Designing an antibody against a Nitrincola STAS domain

A surface that mixes greasy side chains with charged ones poses a chemical problem: a binder gains by covering the former, but pays for stripping water from the latter unless it supplies polar partners. This mostly helical site on a STAS domain-containing protein from Nitrincola was such a surface. Every structure and binding outcome below was computed, and none was measured.

Target sequence: MSKAEAGIQVIPVAGDLLFSTVVEKRAALLSQIKQFQGPCQLDFSAVGRVDSSALSLWFCCERLALAKGIELTAINTPEDLLAIARLVGVEENLH

Starting antibody Fv: VH: EVQLVESGGGLVQPGGSLRLSCAASEFTFSNYLMSWVRQAPGKGLEWVSVILKSGITLYADSVKGRFTISRDNSKNTLYLQMNSLRAEDTGVYYCARLDYLILKYWGQGTLVTVSS VL: DIQMTQSPSSLSASVGDRVTITCQASQDVIFFWNWYQQKPGKAPKLLIFDVGYQLTGVPSRFSASGSGTDFTFTISSLQPEDIATYYCHQGFFLRSTFGQGTRLEIK

Predicted structure:
């Protein structure tokens, strides 16, 4: 690892997180998470539109992080994604 | 160490009702989505229903309007109220806990037989 | 509901054989593919999640791959303890659907 702040890898997420886009997003995100051995943060500040597939994308990332024994957190989570997570009852997992 | 124990299965006539229970232990029940999955004898798995942490419920089309999933978080118990039972509802009913939206932990099932 | 068509419905193979099971969905389910193993008289057990990620403790001979509507599960070298029924599964939109299963037996 290079000089990431406090050993935390910040991984930017950008564009729309929709049924039509999340396959490509997943591949890129999982590749980055696999390469890192310490805590990761997904930064959603550049994300546009979201649907329910965005929540499923988050949990794919979280499941990989859990399998690797690393902490994964979300920052700048879009309100629309928080609303979907709230509806399902898993908003706590997006922090 | 997650434990899920189903009960309430038995023999019932077509048109009858049964209520299944699933006692959960070794985890904080209220923090998880819960589901019922069934299996007819010699057949495959069929998802029945899910209840979200929020209390929202979803059902397979084959049971919608007849079955009601519910939970009592104070008793760490999941329920399935089955009404207007049909022969095709015969099978083993599994309680399952979802981890990160995946059916991860399963009970050992309870047998429901719908027969004249 | 999304329909899952699993093939074959039963399969007999020798120890050491490569075993392949396929699954086809009636619509694109992206990467919400999982594979379950069920031994006689037991509850199903999750083996593979999110297309091809093995759950911790699952032997490396089990693998899966696919895209869109077509997914494949492989046992690279069949072992006697692999006798079971195998199910593909999708969990898109919280609504689950299983394939009808493939019963695997040893010759």
């Amino acid at each position: 690892m290079s000089k990431a702040e406090a050993g935390i890898q910040v991984i930017p997420v950008a564009g729309d997180l929709l049924f039509s886009t999340v396959v490509e997003k997943r591949a890129a995100l999982l590749s980055q998470i696999k390469q890192f051995q310490g805590p990761c943060q997904l930064d959603f500040s550049a994300v546009g539109r979201v649907d329910s597939s965005a929540l499923s994308l988050w949990f794919c990332c979280e499941r990989l992080a859990l399998a690797k024994g690393i902490e994964l957190t979300a920052i700048n989570t879009p309100e629309d994604l928080l609303a979907i997570a709230r509806l399902v009852g898993v908003e706590e997992n997006l922090h | 160490e997650v434990q899920l124990v189903e009960s309430g299965g038995g023999l019932v006539q077509p048109g009858g009702s049964l209520r299944l229970s699933c006692a959960a232990s070794e985890f904080t029940f209220s923090n998880y989505l819960m589901s019922w999955v069934r299996q007819a004898p010699g057949k495959g798995l069929e998802w029945v229903s899910v209840i979200l942490k929020s209390g929202i419920t979803l059902y397979a089309d084959s049971v919608k309007g007849r079955f009601t999933i519910s939970r009592d978080n104070s008793k760490n118990t999941l329920y399935l109220q089955m009404n207007s039972l049909r022969a095709e509802d015969t099978g083993v009913y599994y309680c399952a806990r979802l981890d990160y939206l995946i059916l991860k932990y399963w009970g050992q099932g309870t047998l429901v037989t719908v027969s004249s | 509901d999304i329909q899952m068509t699993q093939s074959p419905s039963s399969l007999s193979a020798s120890v050491g054989d490569r075993v392949t099971i396929t699954c086809q969905a009636s619509q694109d389910v992206i990467f919400f593919w999982n594979w379950y193993q069920q031994k006689p008289g037991k509850a199903p057990k999750l083996l593979i999640f999110d297309v091809g990620y093995q759950l911790t403790g699952v032997p490396s001979r089990f693998s899966a791959s696919g895209s869109g509507t077509d997914f494949t599960f492989t046992i690279s070298s069949l072992q006697p303890e692999d006798i079971a029924t195998y199910y593909c599964h999708q969990g898109f939109f919280l609504r689950s659907t299983f394939g009808q299963g493939t019963r695997l037996e040893i010759k």

Binder residues carry H: or L: for the heavy or light chain, numbered sequentially rather than by an antibody scheme, and target residues have no prefix. Each design was compared with the parent, the best design up to that point.

At the start, light-chain CDR1 covered F19, V22, V23, L57 and C60, while L:D50 paired with R63. Heavy-chain CDR3 lay against F59, E62, R63 and L66, and heavy-chain CDR2 met L87, V88 and G89.

The first design carried H:L33I/H:L52Y, and predicted binding stayed about the same. The isoleucine only grazed V88 and V90, as leucine had, and H:Y52 took over the packing on V88. The larger ring found no new partner, L:I30 lost V22, and the starting design remained the parent.

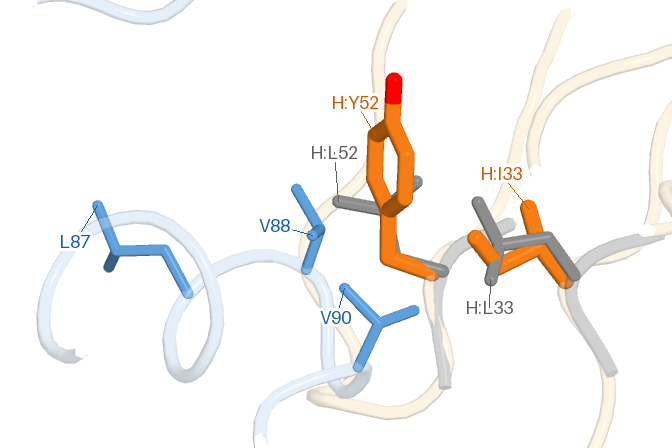
H:L52Y and H:L33I near target L87, V88 and V90, with old side chains gray, new ones orange and target residues blue. In every panel, a dashed line is a polar contact in that particular model; only those that persist from model to model count as bonds in the text.

H:S54N/H:I102R seemed to hurt predicted binding, and the variant could not be placed reliably. In the parent, H:S54 hydrogen-bonded to the L87 backbone and H:I102 packed on R63. Setting an arginine beside R63 may have caused repulsion, although the longer asparagine could also have been responsible.

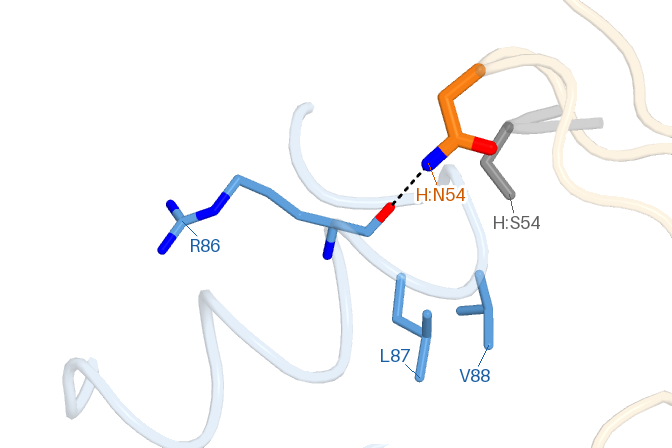
H:S54N near target R86, L87 and V88.

With H:I56L/L:D28P/L:I30F/L:D50L, modelled engagement with the target likely faded, and the pose became uncertain. The original residues had touched L87 and the F19, V22 and V23 patch, while L:D50 had formed the R63 salt bridge. Leucine cannot balance that charge, which made it a plausible culprit among several.

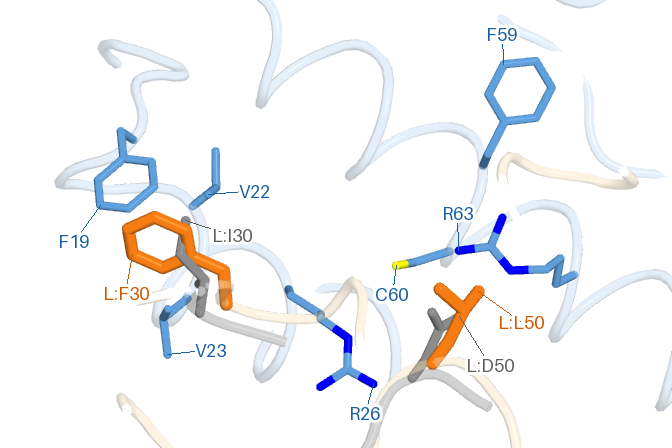
L:I30F and L:D50L, laid onto the earlier pose, near target F19, V22, V23, R26, F59, C60 and R63.

H:Y100H/L:Y53E was predicted to enhance affinity and became the parent. In CDR3, the smaller H:H100 kept the packing on F59, R63 and L66 and the backbone hydrogen bond to R63, but let go of E62. In light-chain CDR2, L:Y53 had packed on L30, K34 and L64 and hydrogen-bonded to K34, whereas the glutamate formed a salt bridge with K34. L:F93 also gained V88. Charge pairing may have outweighed the lost packing, but neither mutation was tested alone.

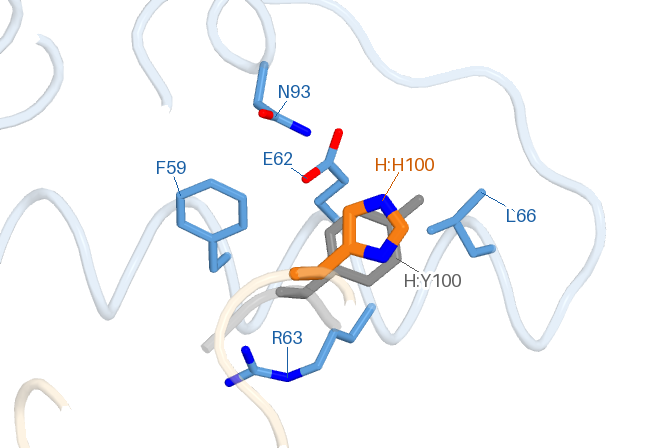
H:Y100H near target F59, E62, R63, L66 and N93.

Under L:I30F/L:F93S, predicted binding deteriorated sharply from the new parent, leaving no dependable pose. L:I30 had rested on F19 and V23, and L:F93, in CDR3, on S52, I84 and V88. The pair added bulk at one hydrophobic patch and removed it from another, and either could have spoiled the fit.

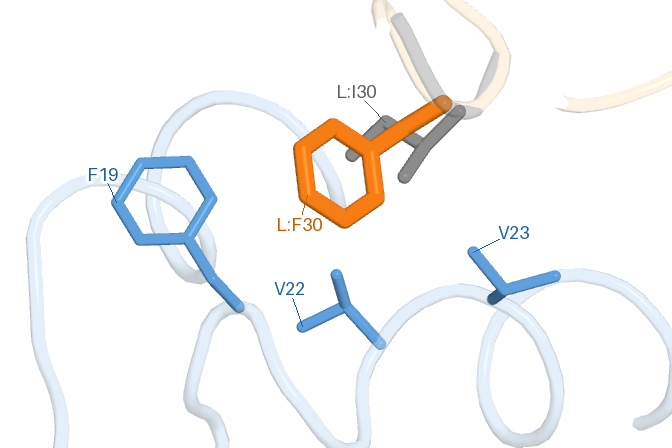
L:I30F near target F19, V22 and V23.

L:D28S/L:F93S appeared to hurt binding badly in the prediction, again without a trustworthy pose. L:D28 had only brushed F19, so suspicion fell on the mutation shared with the previous design. Serine probably could not replace a phenyl ring against I84 and V88.

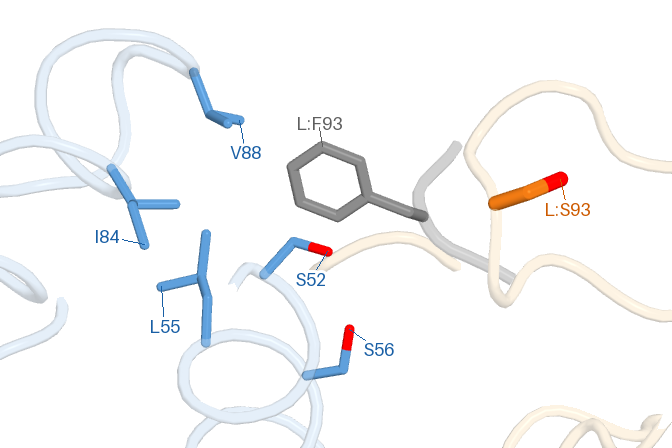
L:F93S, laid onto the earlier pose, near target S52, L55, S56, I84 and V88.

For L:F31I/L:F93Y, computed engagement fell steeply, and the complex was poorly defined. L:F31 had spanned V22, V23, R26, S56, L57 and C60, an area that branched isoleucine might not cover. Tyrosine kept the ring at L:93 but added a hydroxyl in largely nonpolar surroundings. Their effects could not be separated.

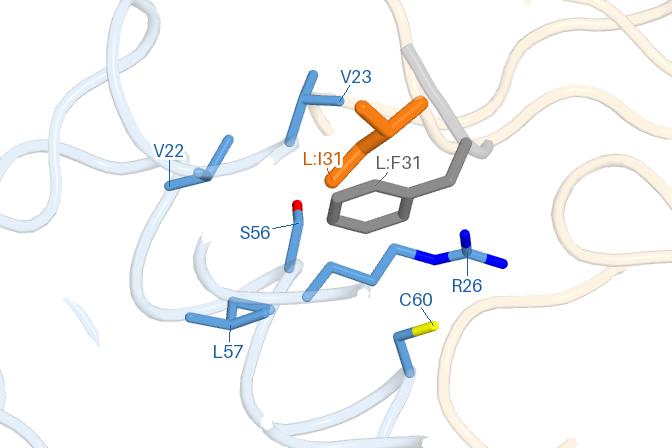
L:F31I near target V22, V23, R26, S56, L57 and C60.

L:I30L/L:V51D came out as roughly neutral for predicted affinity and was not kept. Leucine preserved the packing on F19 and V23. L:V51 had hardly reached R26, whereas the aspartate formed a salt bridge with it, and L:F92 and L:F93 picked up S53 and L55. These gains brought no clear benefit, perhaps because desolvating the charges offset them.

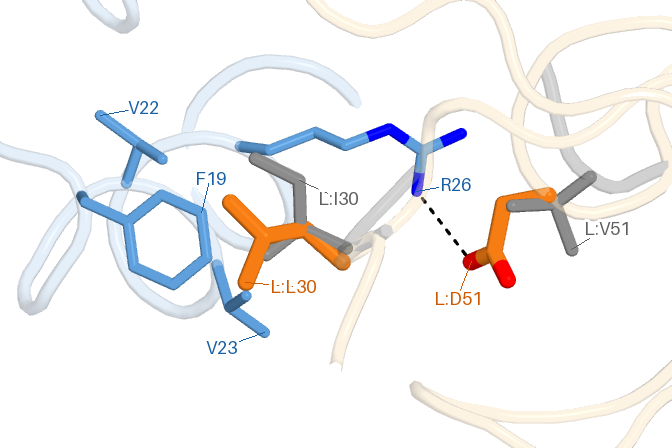
L:I30L and L:V51D near target F19, V22, V23 and R26.

After L:F49K/L:F92V, predicted binding was far weaker, with no reliable placement. The framework residue L:F49 had packed on R63, and L:F92 on F19. An aromatic face suits arginine, whereas lysine would bring a like charge, and valine may have been too short to reach F19.

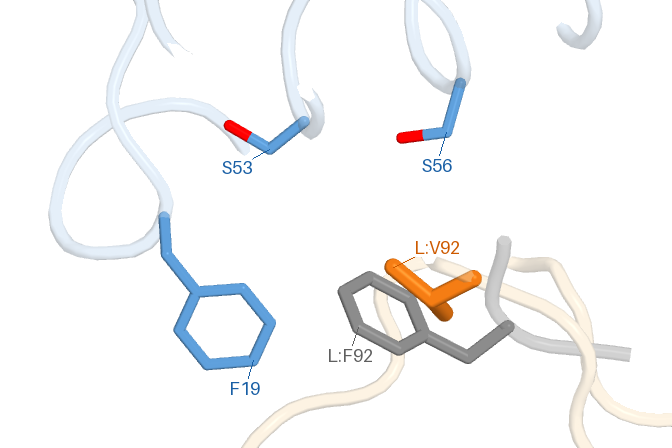
L:F92V near target F19, S53 and S56.

L:F31K/L:F32D looked harmful to modelled binding and left the pose unresolved. Both CDR1 rings gave way to charges, removing the broad L:F31 contact and the packing of L:F32 on S56. Lysine seemed a poor match for a hydrophobic patch bordered by R26, though the aspartate may have contributed.

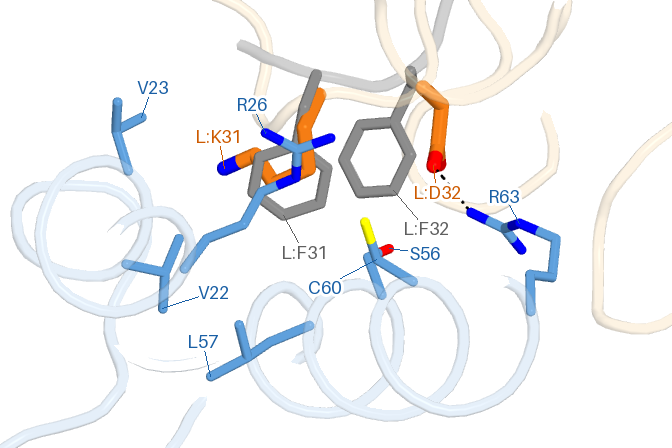
L:F31K and L:F32D near target V22, V23, R26, S56, L57, C60 and R63.

The H:L33I/L:F32W variant's predicted engagement likely remained steady, so the parent stood. H:I33 stayed marginal, grazing only V90. Tryptophan kept the packing on S56 and added a hydrogen bond to it, and L:T56 bonded to the A67 backbone. However, H:S54 and H:I56 both lost their hold on L87, so gains and losses may have cancelled.

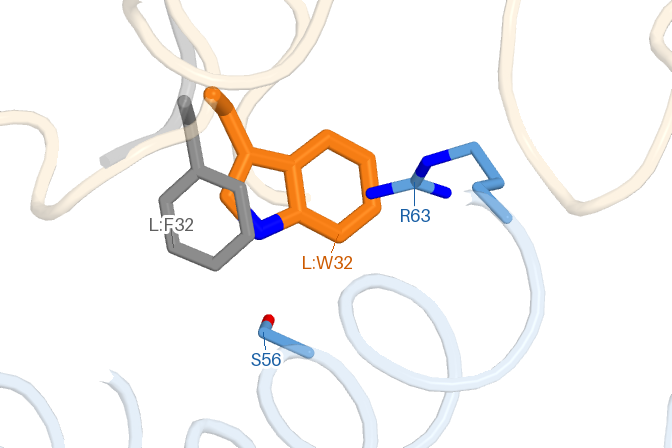
L:F32W near target S56 and R63.

L:F31A/L:F93H was predicted to reduce affinity greatly, and no convincing pose emerged. Alanine left only a methyl group to cover the patch from V22 to C60, while histidine offered a more polar ring to I84 and V88. Both changes plausibly weakened hydrophobic packing.

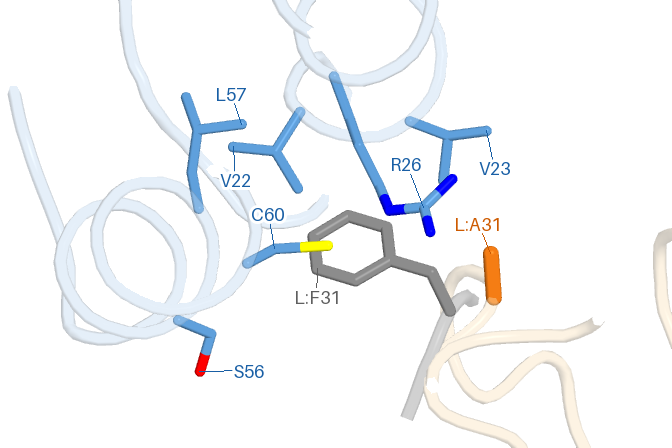
L:F31A near target V22, V23, R26, S56, L57 and C60.

With L:F31Q/L:E53D, computed binding deteriorated, although the contacts could still be read. Glutamine hydrogen-bonded to R26 and packed on it, but abandoned V22, V23, S56, L57 and C60. The shorter aspartate lost the K34 salt bridge and merely skimmed L64. New packing by L:F32 on C60 and by L:F92 on S53 and S56 apparently did not compensate.

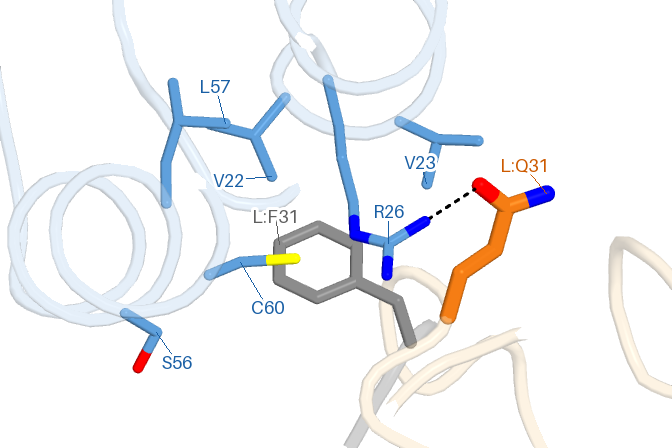
L:F31Q near target V22, V23, R26, S56, L57 and C60.

H:I56K/L:F32E seemed to help predicted binding and was carried forward. L:E32 hydrogen-bonded to S56, where phenylalanine had only packed. H:K56 largely gave up the isoleucine's contact with L87, and H:S54 lost its bond to that residue's backbone. The tryptophan variant had made a similar trade without benefit, so the contacts did not fully explain the gain. An acid may have suited the neighborhood of R63, though aspartate here had fared poorly alongside L:F31K.

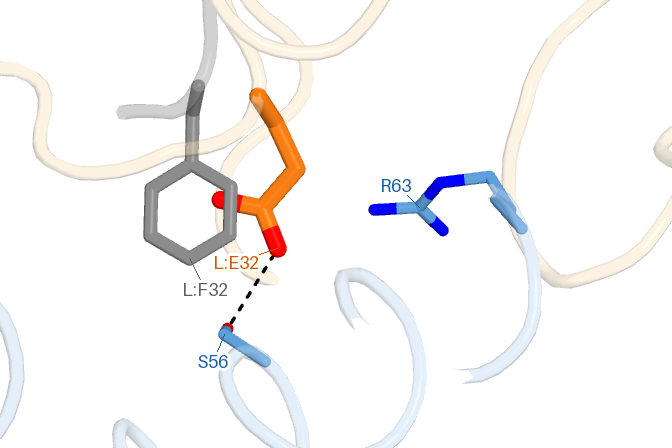
L:F32E near target S56 and R63.

For H:L101T/L:F49W, modelled engagement dropped sharply. Threonine still packed on F59, as leucine had, and added a hydrogen bond to R63. Tryptophan retained the phenylalanine's contacts with R63 and A67. The contacts offered no explanation for so large a loss.

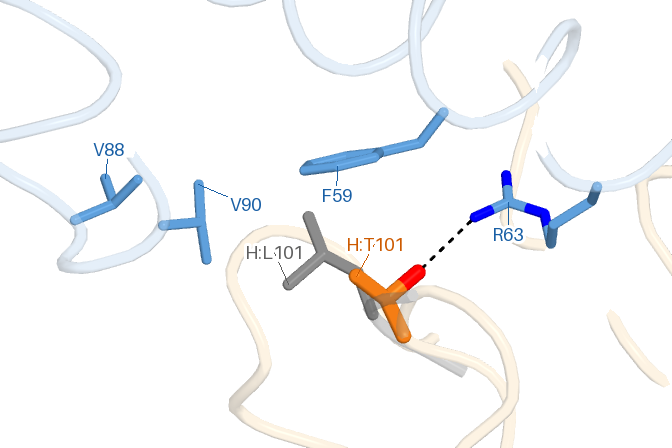
H:L101T near target F59, R63, V88 and V90.

H:Y32F/H:L52N/H:D99V/L:G52D was classed as affinity-enhancing in the prediction and became the parent. H:L52 had packed on V88, but the asparagine lay against E92. Its neighbors H:K53 and H:S54 gained backbone hydrogen bonds to E92, while H:K53 lost a salt bridge it had by then formed with that residue. L:D52 made a salt bridge with R26, which glycine could not. H:V99 just reached L66, and H:32 had no steady contact before or after. H:H100 lost F59 and L:I30 lost V22. The new polar contacts may have driven the gain, but no single mutation could be credited.

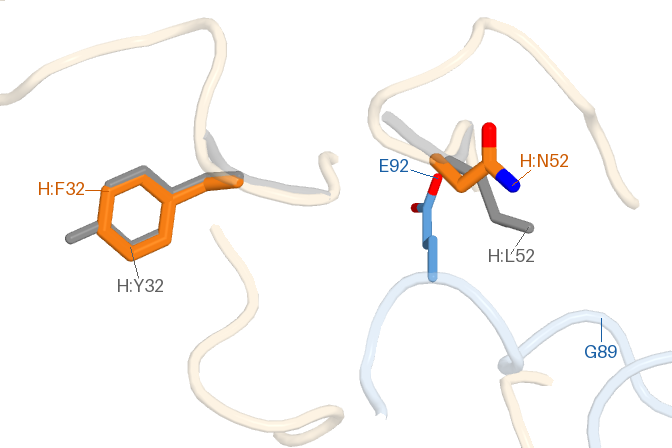
H:L52N and H:Y32F near target G89 and E92, with the earlier binder laid onto the variant's pose.

With H:L33G/L:F92Y, predicted binding improved, and both mutations were kept. H:L33 had brushed E92 and N93, whereas glycine made no lasting contact. L:92 stayed peripheral, grazing S52 and V88 in place of S52 and S56. The clearer change was in heavy-chain CDR2, where H:N52 gained hydrogen bonds to E92 and the G89 backbone, and H:S54 added one to E92. Removing the leucine may have let that loop settle closer, although the tyrosine's share was unknown.

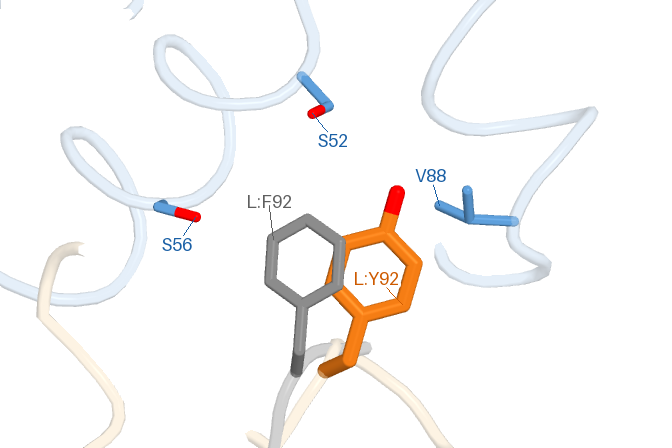
L:F92Y near target S52, S56 and V88.

That design was the best overall, with a confidently modelled interface and far better predicted binding than the start. It carried H:Y32F/H:L33G/H:L52N/H:I56K/H:D99V/H:Y100H and L:F32E/L:G52D/L:Y53E/L:F92Y.

Final antibody Fv: VH: EVQLVESGGGLVQPGGSLRLSCAASEFTFSNFGMSWVRQAPGKGLEWVSVINKSGKTLYADSVKGRFTISRDNSKNTLYLQMNSLRAEDTGVYYCARLVHLILKYWGQGTLVTVSS VL: DIQMTQSPSSLSASVGDRVTITCQASQDVIFEWNWYQQKPGKAPKLLIFDVDEQLTGVPSRFSASGSGTDFTFTISSLQPEDIATYYCHQGYFLRSTFGQGTRLEIK

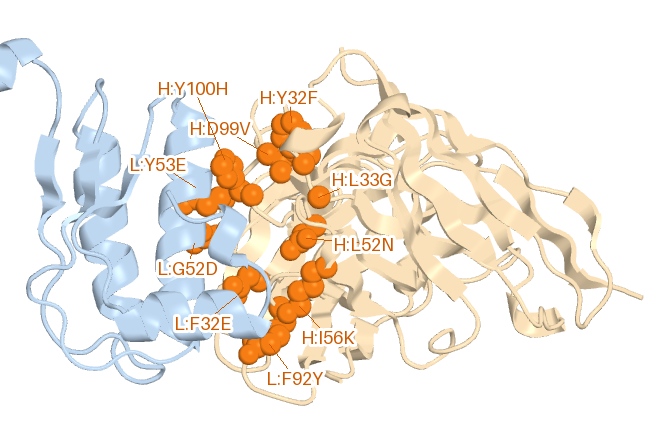
The whole final complex, with the target pale blue, the binder pale orange and side chains that differ from the start as orange spheres.

The predictions favored hydrophobic anchors surrounded by matched polar groups. L:F31 covered V22, V23, L57 and C60, and L:F93 finally covered L55, F59, V88 and V90. Every design that replaced either phenylalanine fared worse, though always with a second mutation present. Aliphatic side chains at L:30, L:94 and H:101 supplied further packing on F19, V90 and F59.

The target's arginines were best met by acids. L:D50 paired with R63, which L:F49, H:H100 and H:I102 also packed against, while L:D52 and L:E53 paired with R26, the glutamate having left K34. Elsewhere, the favored design offered hydrogen-bonding groups: L:E32 for S56, H:H100 for E62, and H:N52, H:S54 and the H:K53 backbone for E92, with glycine nearby at H:33.

The predictions argued against shrinking the phenylalanine anchors or making them polar, against removing the acid at L:50, and against placing positive charges beside R26 or R63. They also gave no reason to value an extra salt bridge or hydrogen bond in itself, since several appeared in designs that were predicted to bind no better.